# Designing a helical minibinder against a Cladophialophora GAF domain

How can a small protein cover a largely nonpolar surface while satisfying the charges and backbone groups around it? This site on a GAF domain-containing protein from Cladophialophora poses that problem across strands, helix and loops.

Target sequence: MYHALPPAVAPQAAGVNWAGFYVRDPAAPATRLVLGPFMGKVACQTITLGKGVCGTAAAAAPAGDDGAPGKSLVVPDVEAFPGHIACDGDTKSEIVVPIRAGGKVVGVIDIDCTQLNGFDEQDREGLEKVAALLGSSCDW

Starting binder: RKILEELLEILDDIVDDDDDAREIRSYVREFAEAAEEQDEDENEAELWAAVALIVAYLEWRRKRR

All structures and binding effects described here are predicted by computation, and none is measured in the laboratory.

The starting binder has three helices. Helix 1 lies against target V130, L133 and S137, while helix 2 meets target M39. Helix 3 presents L47, V51, I54 and L58 to nonpolar target residues including F21, I109 and I111, and its R61 pairs with target D120 and D123. Each step modifies the best design so far and is compared with it.

## Step 1: I to Y at position 3, I to Y at position 10, A to Y at position 52

The result is a far poorer predicted binder and is dropped. Originally, binder I3 rests against target S137 and C138, I10 against target K129, V130 and L133, and A52 grazes target M39. Three tyrosines may be too bulky, but the variant cannot be placed reliably enough to tell.

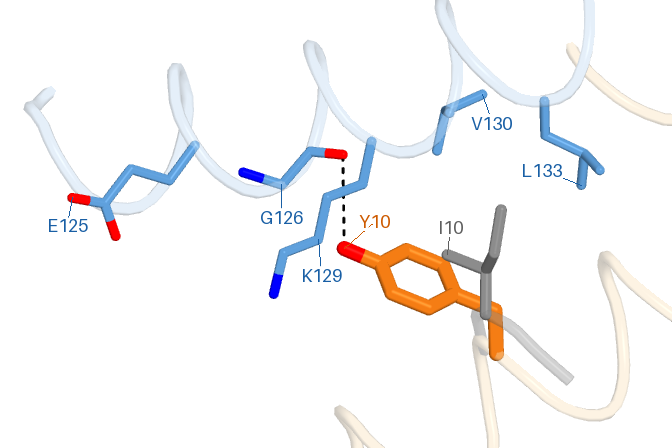
I to Y at position 10 near target K129, V130 and L133, with the old side chain gray, the new one orange and target residues blue. The close-ups each come from a single predicted structure, whose polar contacts are dashed; the text follows the consensus of the predictions, so the two can differ.

## Step 2: A to I at position 52, E to L at position 59, R to W at position 62

This variant comes out far behind in the prediction. Binder A52 and E59 have only marginal contacts to lose, whereas R62 hydrogen-bonds to the backbone of target A14 and G118. Removing that arginine plausibly hurts, though the new geometry is uncertain.

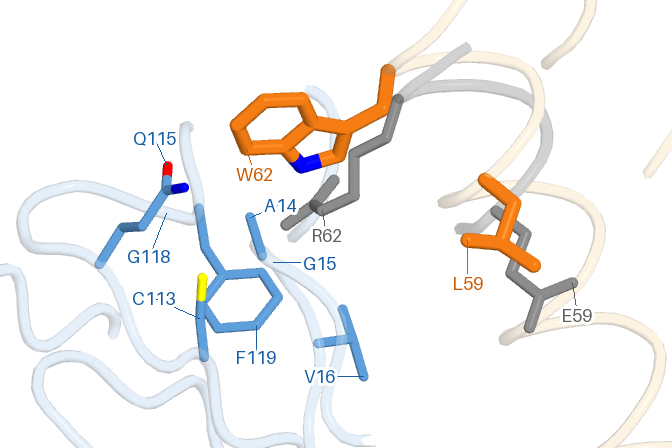
R to W at position 62 and E to L at position 59, near target A14, V16 and G118.

## Step 3: Y to M at position 27, W to I at position 48, R to V at position 62

A weaker binder is expected, so the starting design stays. Binder Y27 only brushes target M39, while W48 covers target P37 and F38. Valine's side chain cannot supply hydrogen bonds as R62 can, but without a dependable model of this complex the cause remains open.

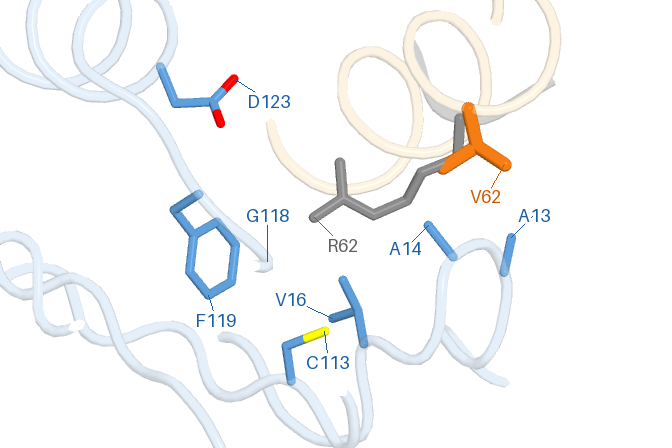
R to V at position 62, near target A14 and G118.

## Step 4: F to A at position 31, N to R at position 43, W to Y at position 48

These changes give a better predicted binder and are kept. Binder A31 gives up phenylalanine's contact with target M39, and Y48 now meets that methionine instead of target P37 and F38. Binder R43 keeps target C138 and trades a backbone hydrogen bond to target D139 for contact with W140. Smaller side chains may ease crowding, although no change is isolated.

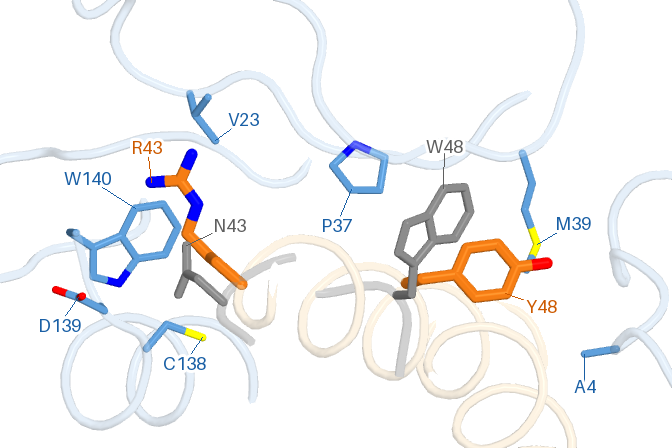
W to Y at position 48 and N to R at position 43, near target M39, C138 and W140.

## Step 5: A to W at position 34, V to L at position 51, A to G at position 56

The design comes out ahead in the prediction and is carried forward. Where alanine has no lasting contact, binder W34 spreads over target H3, L5, P6 and V9. Binder L51 retains target A19, F21 and M39 and adds G20 and F38, while G56 just reaches target P11. Burying more surface is a likely explanation.

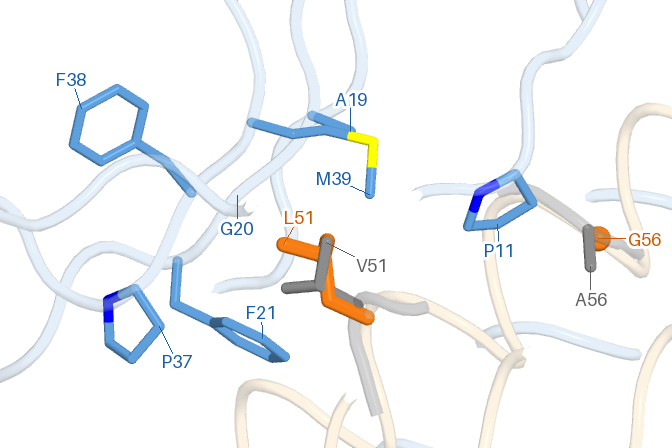
V to L at position 51 and A to G at position 56, near target P11, F21 and F38.

## Step 6: L to F at position 7, A to N at position 50

This pair is expected to make a much weaker binder and is discarded. Binder F7 extends from target L133 to V130 and L134, but I10 loses target V130. Binder N50 only skims target L134, against which alanine sits snugly. The ring may displace its neighbours, and an amide probably suits this nonpolar patch poorly.

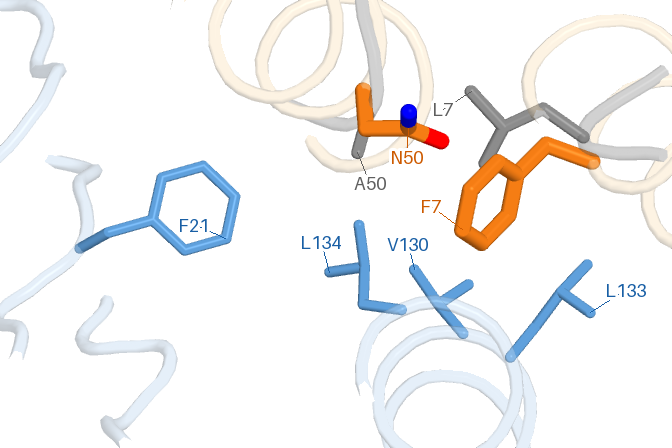
L to F at position 7 and A to N at position 50, near target V130, L133 and L134.

## Step 7: E to N at position 6, G to R at position 56

The prediction is about level, and neither change is adopted. Binder N6 keeps target L133 but loses glutamate's hydrogen bond to target S137. Binder R56 gains firmer contact with target P11 as Y27 loses it, so gains and losses may cancel.

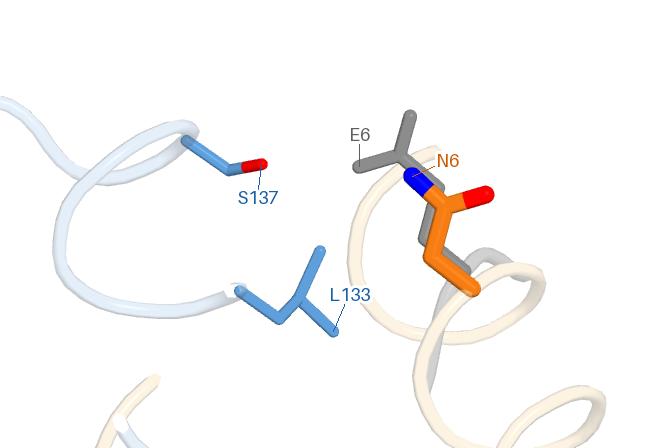
E to N at position 6, near target L133 and S137.

## Step 8: I to T at position 3, I to L at position 14, E to T at position 44

A stronger binder is expected, and this becomes the best design so far. Binder T3 gives up target L133 but hydrogen-bonds to the backbone of target S137. Position 14 shifts from target K129 to G126, and position 44 from target P37 to Y2. A small polar residue may suit the interface edge, though credit cannot be divided among the three.

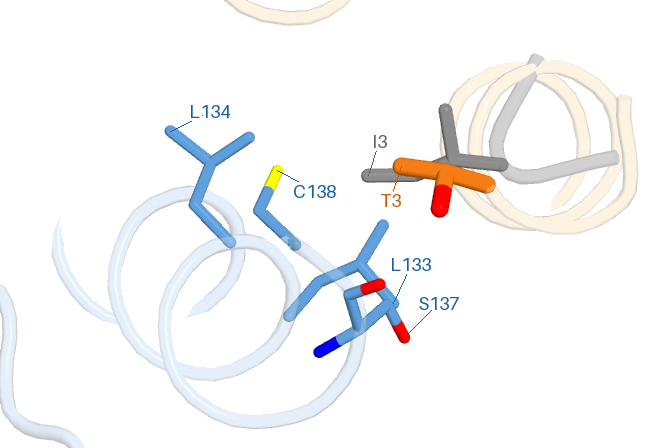
I to T at position 3, near target L133 and S137.

## Step 9: E to S at position 6, L to M at position 53, R to E at position 61

The variant comes out behind in the prediction and is set aside. Binder E61 still hydrogen-bonds to target Q122 but loses the salt bridges to target D120 and D123, which probably repel it. Binder S6 loses the bond to target S137, and position 53 remains marginal against target V130.

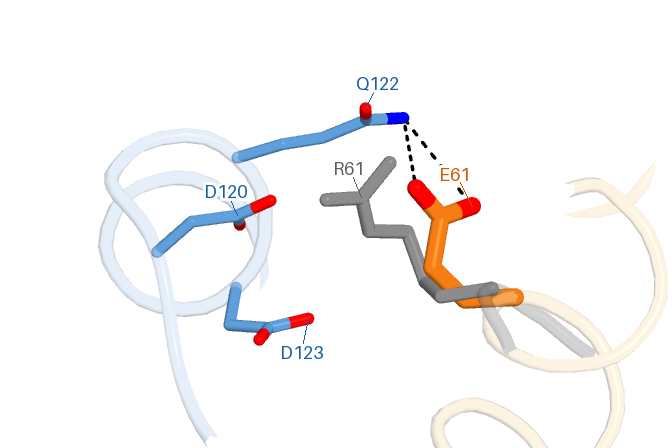
R to E at position 61, near target D120, Q122 and D123.

## Step 10: E to R at position 46, Y to F at position 48, L to G at position 58

This is a poorer predicted binder and is not kept. Glycine forfeits the contacts of binder L58 with target I111, F119, D123 and L127, probably leaving a cavity. Binder F48 stays against target L5 and P37 but lacks tyrosine's hydrogen bond to the target H3 backbone. A new bond from binder R46 to the target S137 backbone apparently cannot compensate.

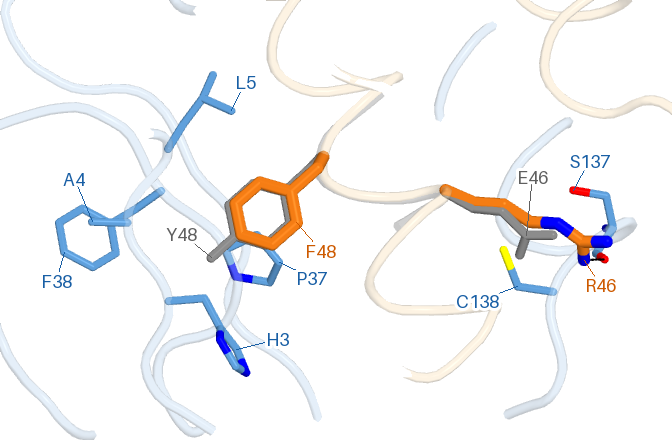
Y to F at position 48 and E to R at position 46, near target H3, P37 and S137.

## Step 11: L to D at position 14, E to L at position 46, E to I at position 59

The prediction puts this design far behind, and it is dropped. Binder D14 exchanges target G126 for a salt bridge with K129, and L46 adds target L134. Binder I59 lies along target P11, Q12 and A13 but loses a hydrogen bond to the A14 backbone. Binder T3 and E6 also lose their bonds to target S137. These losses may matter, but the contacts do not clearly explain so large a fall.

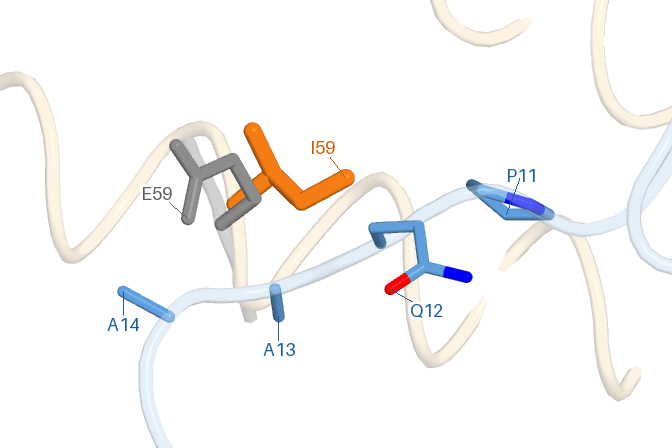
E to I at position 59, near target P11, Q12, A13 and A14.

## Step 12: A to S at position 31, Y to E at position 48, L to W at position 51

A much weaker binder is expected, so none of these is retained. Binder W51 gains target L5 and a backbone hydrogen bond to target A19, but loses G20 and F38. Binder E48 loses the bond to target H3, and S31 leaves target L5. The large ring may fit badly, and a carboxylate beside target L5 and P37 is probably costly to bury.

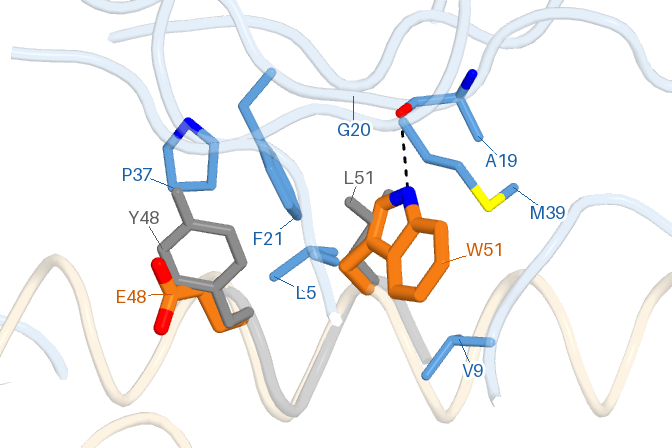
L to W at position 51 and Y to E at position 48, near target L5, A19, F21 and P37.

## Step 13: E to D at position 30, A to R at position 50, I to Y at position 54

The outcome is a far poorer predicted binder, which is discarded. Beforehand, binder E30 touches target V9, A50 meets target L134, and I54 nestles among target I109, I111, L127 and V130. Arginine and tyrosine may overfill this nonpolar region, though no trustworthy arrangement emerges to check.

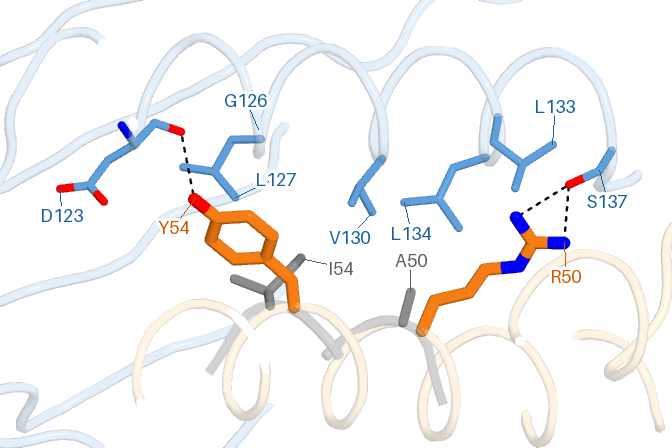
I to Y at position 54 and A to R at position 50, near target L127, V130 and L134.

## Step 14: T to V at position 3, L to D at position 51, E to F at position 59

This combination falls behind in the prediction and is left out. Binder D51 hydrogen-bonds to the target M39 backbone but loses target G20 and F38, and its charge probably sits poorly against target F21. Binder V3 and F59 lose backbone hydrogen bonds to target S137 and A14, respectively.

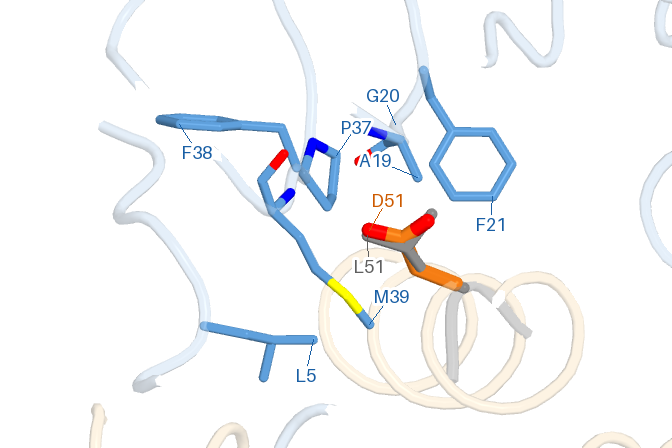
L to D at position 51, near target A19, F21 and M39.

## Step 15: Y to W at position 27, W to L at position 34, L to W at position 53

The variant is expected to be a weaker binder and is not adopted. Binder L34 holds target P6 and V9 but no longer L5, and W27 loses target A10. Binder W53 settles against target V130 while I10 loses it. Thinner coverage of the target's N-terminal loop may be responsible.

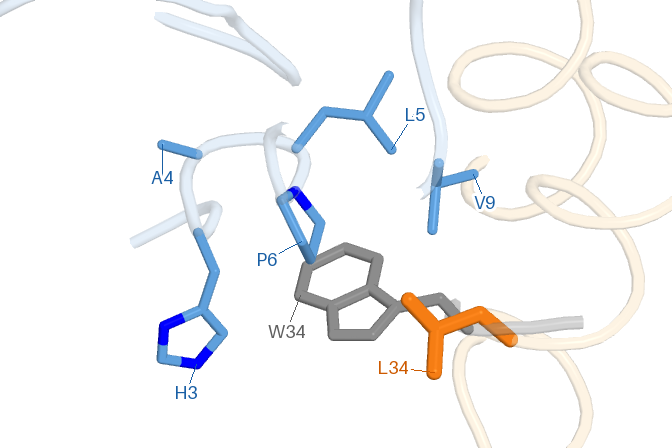
W to L at position 34, near target L5, P6 and V9.

## Step 16: Y to N at position 27, Q to R at position 38

The pair comes out ahead in the prediction and is kept. Binder N27 retains only A10 of the target V9, A10 and P11 that tyrosine covers. Unlike glutamine, binder R38 touches and hydrogen-bonds to target H3, which binder W34 also regains. This may outweigh the losses, which include the bond from binder T3 to target S137, but neither change is tested alone.

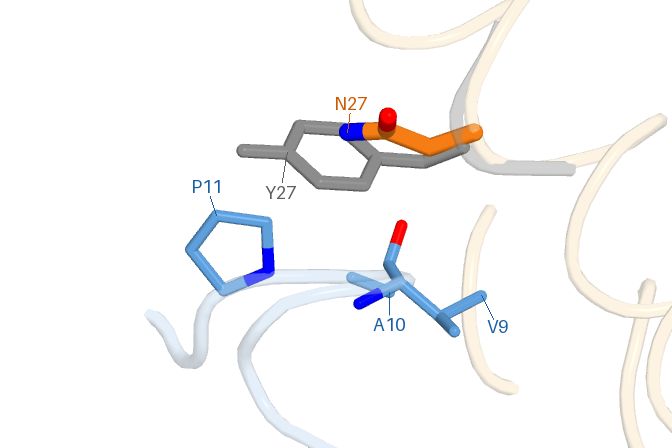
Y to N at position 27, near target V9, A10 and P11.

## The resulting design and what the target wants

The best design overall combines the changes of steps 4, 5, 8 and 16. It is a far better predicted binder than the start, and its interface is modelled with confidence.

Final binder: RKTLEELLEILDDLVDDDDDAREIRSNVREAAEWAEERDEDERTAELYAALALIVGYLEWRRKRR

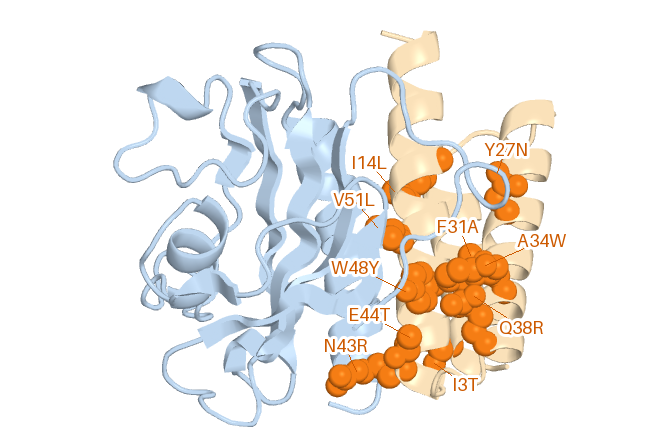
The final complex, with the target pale blue, the binder pale orange and side chains that differ from the start as orange spheres.

Because the changes come in groups, preferences at single positions are inferences. The predictions favor a nonpolar core on binder helix 3: L47 and L51 over target F21, a small A50 against target L134, and I54 and L58 around target I111. Binder L7 and I10 extend this surface over target L133.

Around that core, they favor a broad aromatic at binder position 34 along the target's N-terminal loop, with R38 and Y48 hydrogen-bonding to target H3. They also favor binder E59 and R62 bonding to the backbone of target A14, and a positive residue at position 61 facing target D120 and D123.

The predictions argue against large or polar residues at binder position 50, tryptophan or aspartate at 51, tyrosine at 54, glycine at 58 and negative charge at 61. They likewise disfavor designs that replace the hydrogen-bonding side chains at 59 and 62 with nonpolar ones.